# Minibinder design against a Bacillales rhodanese-like protein

The target is a rhodanese-like domain-containing protein from Bacillales, possibly one domain of a longer chain. Its site combines an exposed strand edge with a neighboring hydrophobic patch, bordered by lysines.

Target sequence: MSGKELKNIVEKKGKQFIDVRTVGEYRGNHMKGFQNIPLNELASKANQLDKNKEVIVICQSGMRSKQAAKMLKKLGFQQVINVSGGMNAL

Starting 72-residue binder: QELIIEVFMNPTPRRRRVIRRLRRIVRRPQRRGGGITFTVTYDEEGEDNENVEDIIPTVLFIIYLFLRSQNQ

The two are predicted to dock like this:
């Protein structure tokens, strides 16, 4: 299965890709397809996300996104995936 | 460079079966260096929703992004 096919499947399923870095970090560079919701805004903006669909979180090195993943689980999100090398791995 | 994927989910029999299958799939690329580590954290809090679906394409897509970055 090609990466293009995987991207299409992921997009059709409404998977939610969130970059929890600061606005400045996101504007400096980011992965295409990731929406920016900084960690300090995530709790108040979580209602914009579907708790029944997967959420994939990333930050620069993985520490903030691990905190984000735990917060989302506590808020009732069913599946949260942390890319725990952050933007440094991708 | 190492890719670590952590999945946080409530434990159910269906979810455990999906994770077991995914571990077999991810393990196949781990022949030499540049490893991919896949971990699962089952928490006891949160909603018990049986609509949780196929995470396998998502994990495979993340692995694809990582492997693509290694070729640059």

The binder's first strand pairs with target Val80 to Ser84, while its second helix lies across target Leu6, Val10 and Ile81. Every structure and binding outcome here is computed, and nothing has been measured.

Each step mutates the current lead, initially the starting binder. Mutations carry forward only when the variant becomes the new lead.

## Step 1: isoleucine 5 to valine, glutamate 53 to aspartate, leucine 60 to lysine

Binder Ile5 grazes target Ile81 and Asn82, binder Glu53 makes a backbone hydrogen bond to target Gln79, and binder Leu60 rests on target Leu6. The trio is predicted to diminish binding.

Binder Asp53 trades its bond for contact with target Glu54, and binder Lys60 hardly reaches target Leu6. Pairing like charges and putting a charge beside a leucine may both cost something.

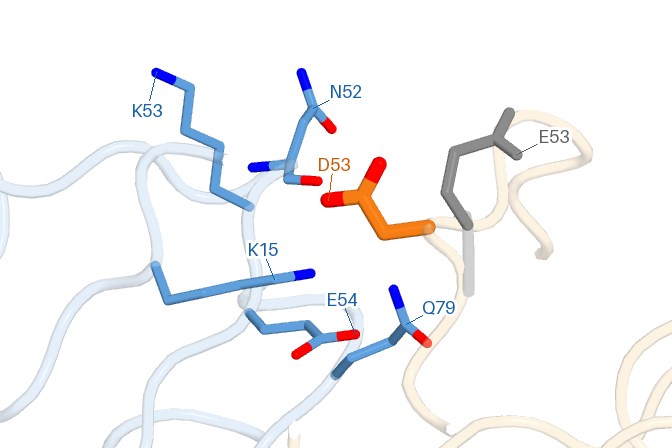
Glutamate 53 to aspartate near target Glu54 and Gln79, with the old side chain gray, the new one orange and target residues blue. Dashes in these pictures mark polar contacts in a single prediction; the discussion ignores those that don't recur across predictions.

## Step 2: isoleucine 4 to valine, asparagine 49 to valine, leucine 65 to tyrosine

Binder Ile4 pairs with target Ser84, binder Asn49 hydrogen-bonds to target Asn52 and Gln78, and binder Leu65 meets target Met31. Predicted binding diminishes sharply.

No reliable pose emerges. Valine's side chain cannot hydrogen-bond and tyrosine is bulkier than leucine, but the cause is unresolved.

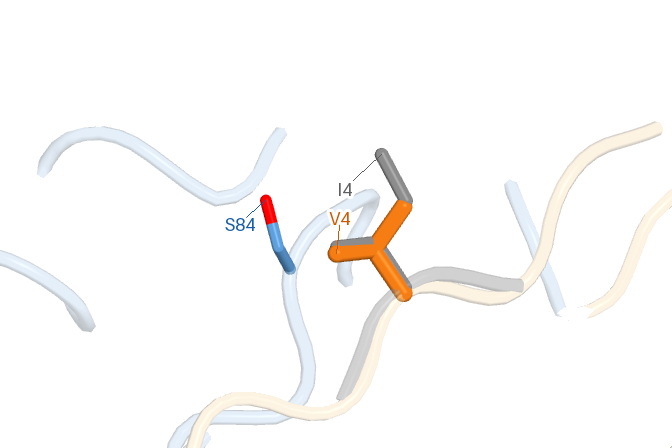
Isoleucine 4 to valine beside target Ser84.

## Step 3: glutamate 47 to asparagine, asparagine 49 to histidine, glutamate 53 to glutamine

Binder Glu47, Asn49 and Glu53 supply hydrogen bonds to target Asn52, Gln78 and Gln79. These mutations are predicted to diminish binding greatly.

The binder's placement becomes uncertain. Removing two negative charges may weaken attraction to this lysine-rich target.

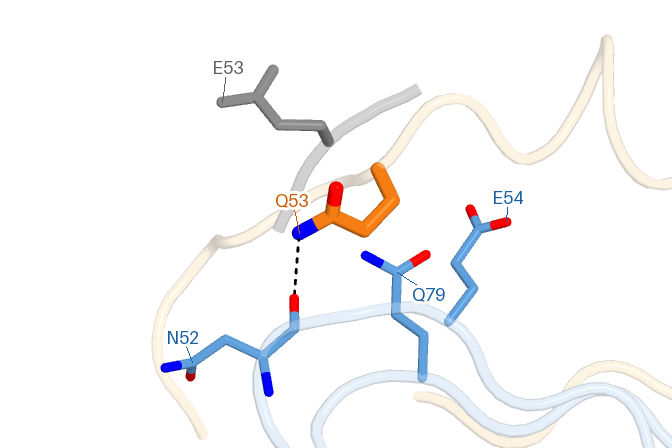
Glutamate 53 to glutamine near target Asn52, Glu54 and Gln79.

## Step 4: isoleucine 4 to threonine, aspartate 54 to asparagine

Binder Ile4 lies against target Ser84, and binder Asp54 makes a backbone hydrogen bond to target Lys15. The pair is predicted to boost binding and becomes the current lead.

Binder Thr4 keeps the strand pairing, while binder Asn54 only brushes target Lys15 and Glu54. Binder Asn10 gains a backbone bond with target Gln78. Threonine favors strands and may suit its polar neighbor, though either mutation could be responsible.

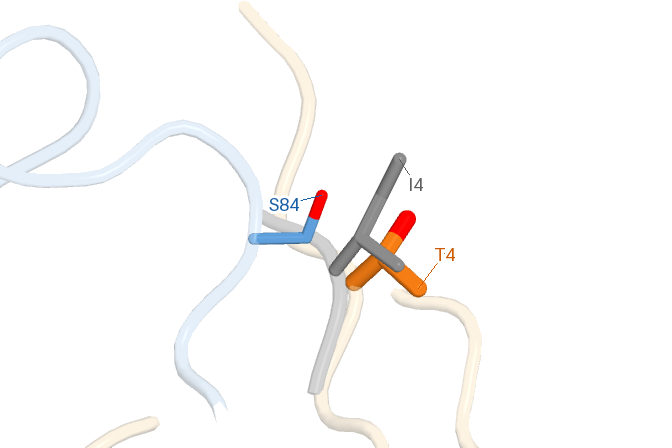
Isoleucine 4 to threonine beside target Ser84.

## Step 5: asparagine 51 to alanine, leucine 67 to isoleucine

Binder Asn51 skims target Asn52, and binder Leu67 has no lasting target contact. Binding is predicted to diminish steeply.

Neither replacement holds a contact, and binder Asn10 loses its backbone bond with target Gln78. The effect appears indirect.

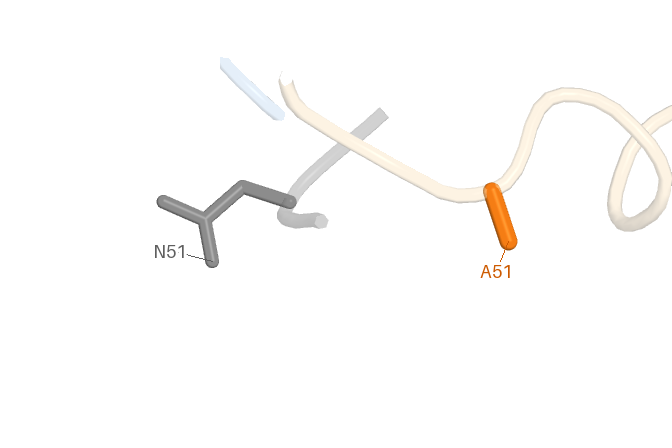
Asparagine 51 to alanine, with the old binder overlaid on the new pose and no target residue close enough to draw.

## Step 6: asparagine 51 to alanine, phenylalanine 61 to leucine, tyrosine 64 to arginine

Binder Asn51 skims target Asn52, binder Phe61 nestles among target Leu6, Lys7, Val10 and Phe17, and binder Tyr64 covers target Gly3. The model predicts greatly diminished binding.

It finds no dependable pose, possibly because two rings leave the target's first helix at once.

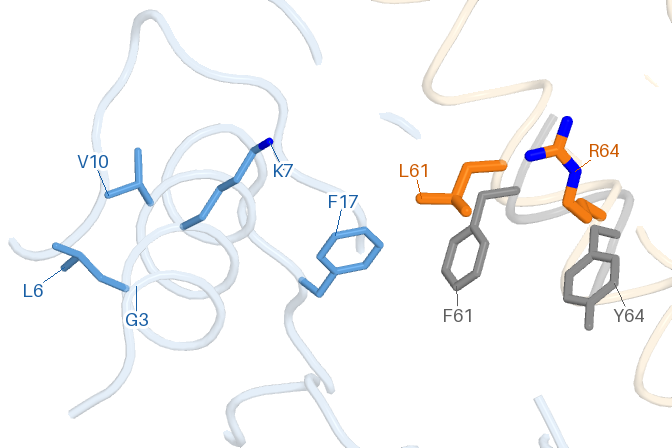
Phenylalanine 61 to leucine and tyrosine 64 to arginine near target Gly3, Leu6, Val10 and Phe17.

## Step 7: glutamate 53 to glycine, valine 59 to threonine, phenylalanine 66 to tyrosine

In the current lead, binder Glu53 contacts target Lys13 and Gln79 and forms a salt bridge with target Lys15. Binder Val59 grazes target Ile81, as binder Phe66 does target Ala89 and Leu90. This set is predicted to diminish binding severely.

The complex is poorly defined. Glycine removes the salt bridge and may loosen the helix.

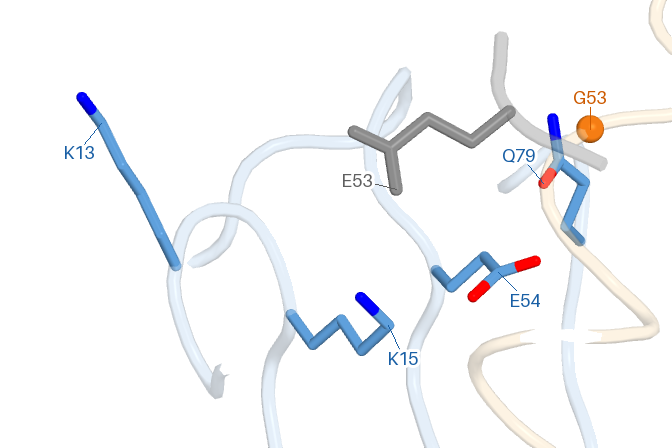
Glutamate 53 to glycine near target Lys13, Lys15 and Gln79.

## Step 8: glutamate 53 to serine, asparagine 54 to histidine, leucine 65 to asparagine

Binder Glu53 pairs with target Lys15, binder Asn54 brushes that lysine, and binder Leu65 meets target Met31. Modelled binding diminishes drastically.

No convincing pose remains. Losing both a charge pair and a hydrophobic contact is a plausible reason.

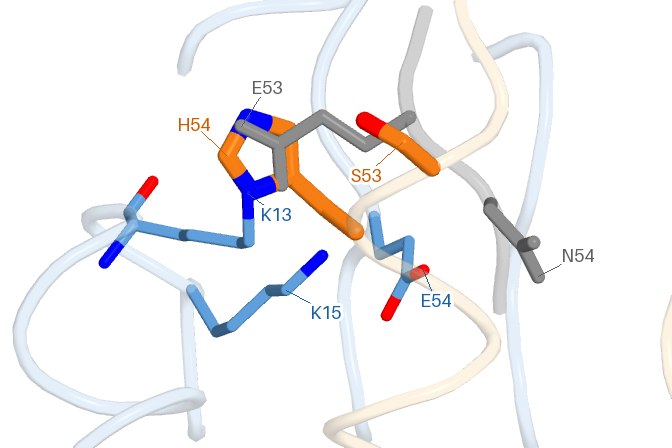
Glutamate 53 to serine and asparagine 54 to histidine, overlaid on the earlier pose near target Lys13, Lys15 and Glu54.

## Step 9: isoleucine 55 to leucine, tyrosine 64 to arginine

Binder Ile55 sits against target Glu54 and Ile81, and binder Tyr64 covers target Gly3. Together the mutations are predicted to diminish binding.

Binder Leu55 still meets target Ile81, but binder Arg64 only grazes target Met1. Contacts with target Leu6, Lys7 and Ile9 also thin out, suggesting that the ring helps seat the helix.

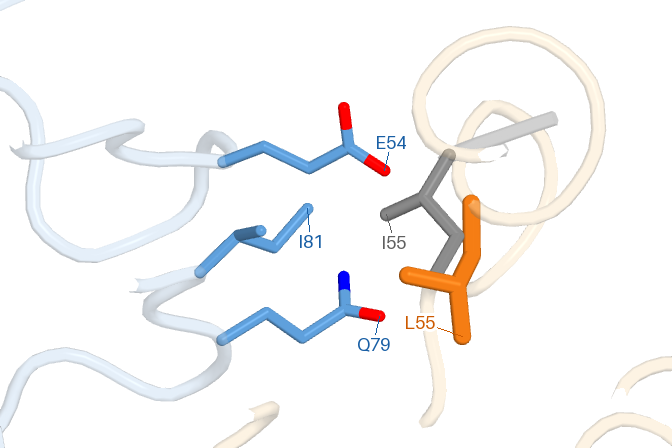
Isoleucine 55 to leucine near target Glu54, Gln79 and Ile81.

## Step 10: leucine 3 to alanine, methionine 9 to glutamine

Binder Leu3 lightly touches target Val83 and Ser84, and binder Met9 leans on target Gln79. The prediction is for much diminished binding.

The docking is uncertain. Both mutations strip hydrophobic surface from the pairing strand, which may destabilize it.

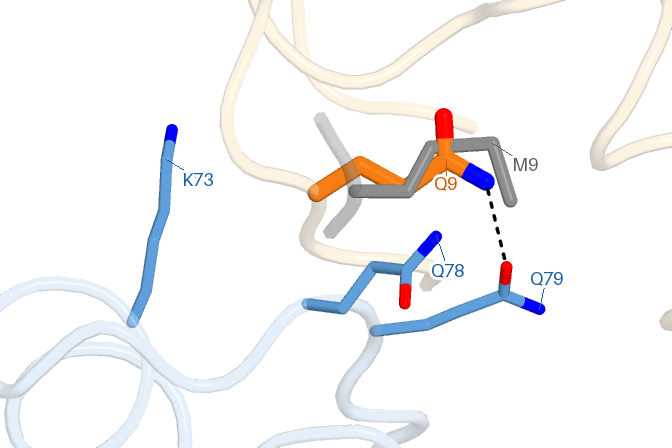
Methionine 9 to glutamine near target Lys73, Gln78 and Gln79.

## Step 11: phenylalanine 61 to leucine

Binder Phe61 spans target Leu6, Lys7, Val10 and Phe17. This mutation alone is predicted to diminish binding heavily.

Binder Leu61 reaches only target Leu6, and binder Pro57 and Leu60 lose their contacts too. Leucine seems too small for the patch, and may also account for step 6.

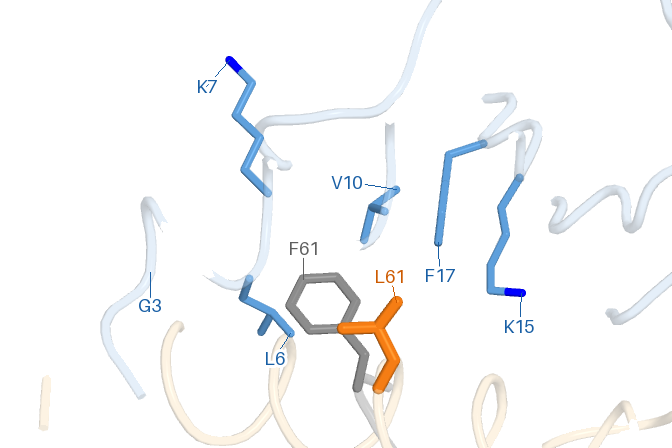
Phenylalanine 61 to leucine among target Leu6, Lys7, Val10 and Phe17.

## Step 12: asparagine 51 to alanine

Binder Asn51, early in the second helix, skims target Asn52. Predicted binding diminishes substantially.

Binder Ala51 makes the same faint contact, while the backbone bond between binder Asn10 and target Gln78 disappears, as in step 5. The local contacts do not explain so large an effect.

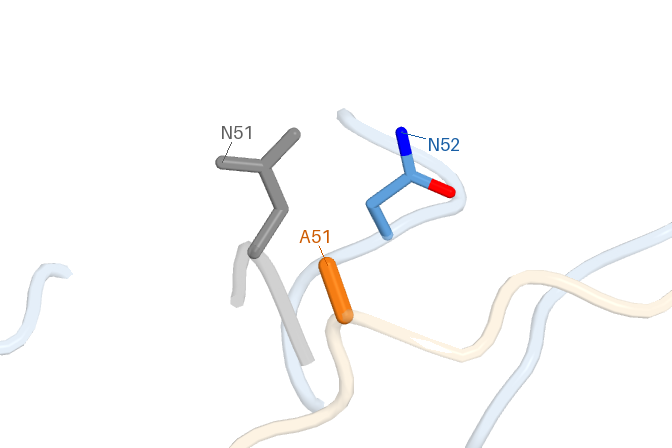
Asparagine 51 to alanine beside target Asn52.

## Step 13: isoleucine 5 to tyrosine, phenylalanine 8 to leucine

Binder Ile5 grazes target Ile81 and Asn82. Binder Phe8 pairs with target Val80 and lays its ring on target Ala69 and Lys73. The two mutations are predicted to diminish binding strongly.

No trustworthy pose results. Leucine may cover less of the target helix, or tyrosine may crowd the strand.

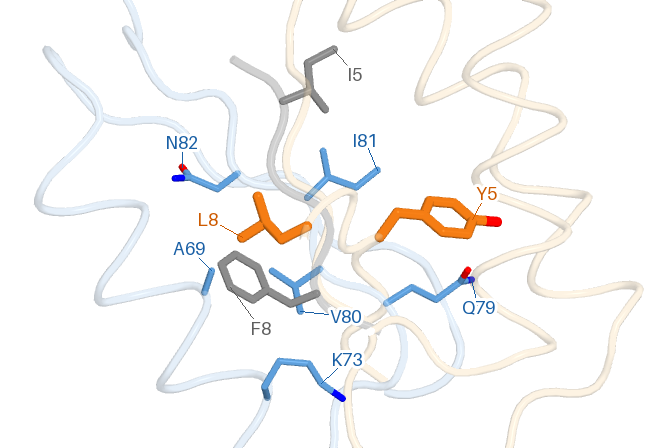
Phenylalanine 8 to leucine and isoleucine 5 to tyrosine, overlaid on the earlier pose near target Ala69, Lys73 and Ile81.

## Step 14: proline 29 to leucine, isoleucine 55 to leucine, phenylalanine 66 to tyrosine

Binder Pro29 has no lasting target contact, binder Ile55 meets target Glu54 and Ile81, and binder Phe66 grazes target Ala89 and Leu90. Predicted binding gets a boost, and all three join the current lead.

Binder Leu55 keeps those contacts, binder Tyr66 settles on target Ala89, and binder Thr58 regains a hydrogen bond to target Lys15. Binder Leu29 makes no steady contact but may stabilize the first helix, which proline tends to disrupt. The individual contributions are unknown.

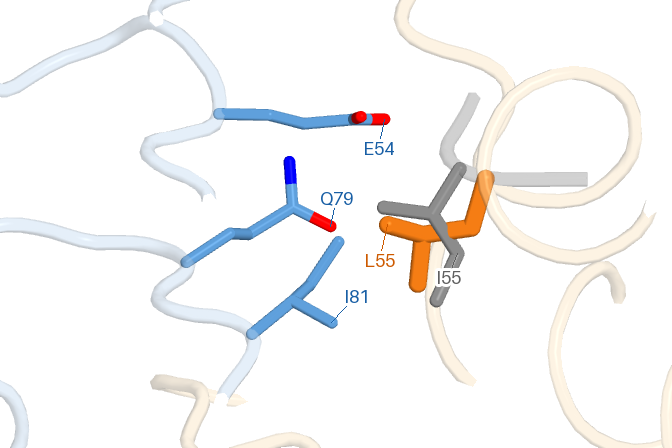
Isoleucine 55 to leucine beside target Glu54, Gln79 and Ile81.

## Step 15: glutamine 1 to glycine, phenylalanine 61 to valine

Binder Gln1 rests on target Asn88 and Ala89, and binder Phe61 fills the patch around target Leu6 and Val10. The pair is expected to diminish binding.

Binder Gly1 lets go, binder Val61 reaches only target Leu6 and Ile9, and binder Tyr64 leaves target Gly3. As in step 11, a smaller side chain probably underfills the patch.

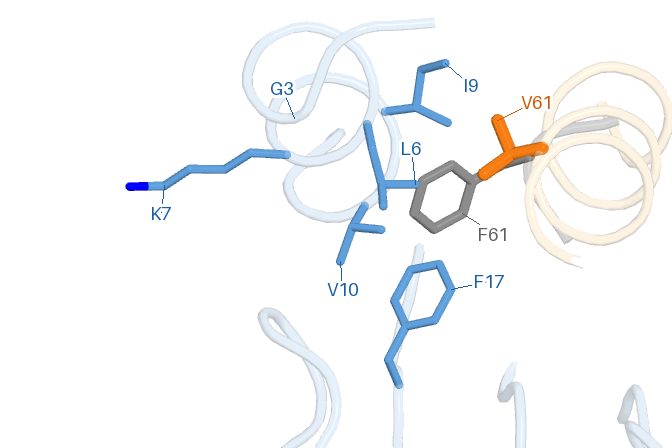
Phenylalanine 61 to valine among target Leu6, Ile9, Val10 and Phe17.

## Step 16: leucine 65 to isoleucine

Binder Leu65 lies against target Met31. The swap diminishes predicted binding.

Binder Ile65 keeps that contact and adds target Leu90, so the contacts offer no explanation. Isoleucine's branch near the backbone may suit the helix less well.

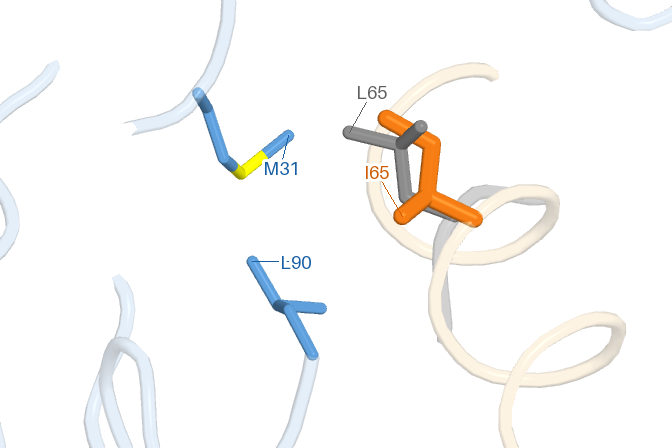
Leucine 65 to isoleucine near target Met31 and Leu90.

## Step 17: asparagine 51 to alanine

Binder Asn51 now skims target Asn52 and Lys53. The mutation is predicted to boost binding, giving a new lead.

Binder Ala51 tucks against target Lys53, Glu54 and Gln79, making a backbone hydrogen bond to the last. Binder Asn54 also bonds to target Lys15. The same mutation had the opposite predicted effect in step 12, so the step 14 mutations apparently let a small side chain settle closer.

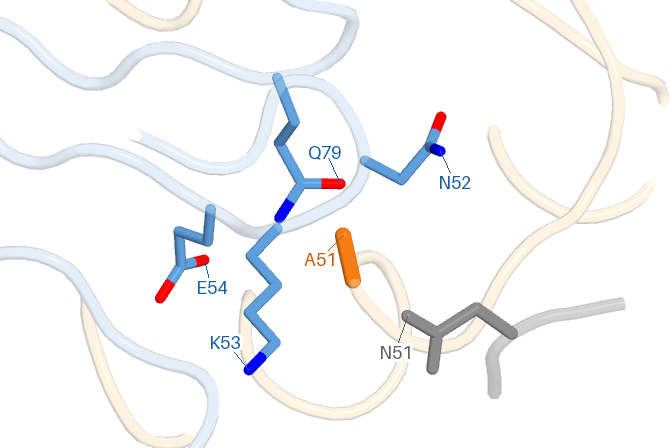
Asparagine 51 to alanine near target Lys53, Glu54 and Gln79, with the old binder overlaid on the new pose.

## The final design

The best design carries the mutations of steps 4, 14 and 17. Its interface is confidently modelled, and it is predicted to bind far better than the start.

Final sequence: QELTIEVFMNPTPRRRRVIRRLRRIVRRLQRRGGGITFTVTYDEEGEDNEAVENLIPTVLFIIYLYLRSQNQ

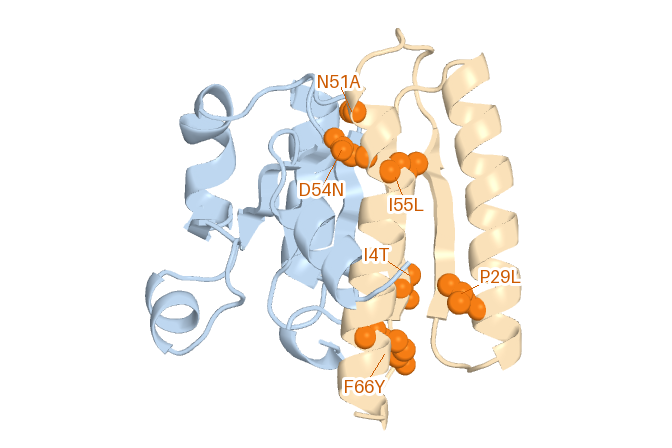
The final complex, with the target pale blue, the binder pale orange and mutated side chains as orange spheres.

## What the target wants

The predictions favor a strand that pairs with target Val80, Asn82 and Ser84 through binder Phe8, Glu6 and Thr4. Along it, the acid forms a salt bridge with target Lys66 and the ring covers target Ala69 and Lys73.

On the helix, they favor a large aromatic at binder position 61 against target Leu6 and Val10, and leucine at binder 65 against target Met31. With less certainty, they favor binder Leu55, Leu60, Tyr64 and Tyr66 for packing, and polar binder Asn49, Glu53 and Asn54 at the rim. Alanine at binder 51 is favored only once the step 14 mutations are present.

The predictions argue against shrinking the interface rings or putting charges on the hydrophobic face. Every variant replacing binder Glu53 also fares worse, though none changes it alone.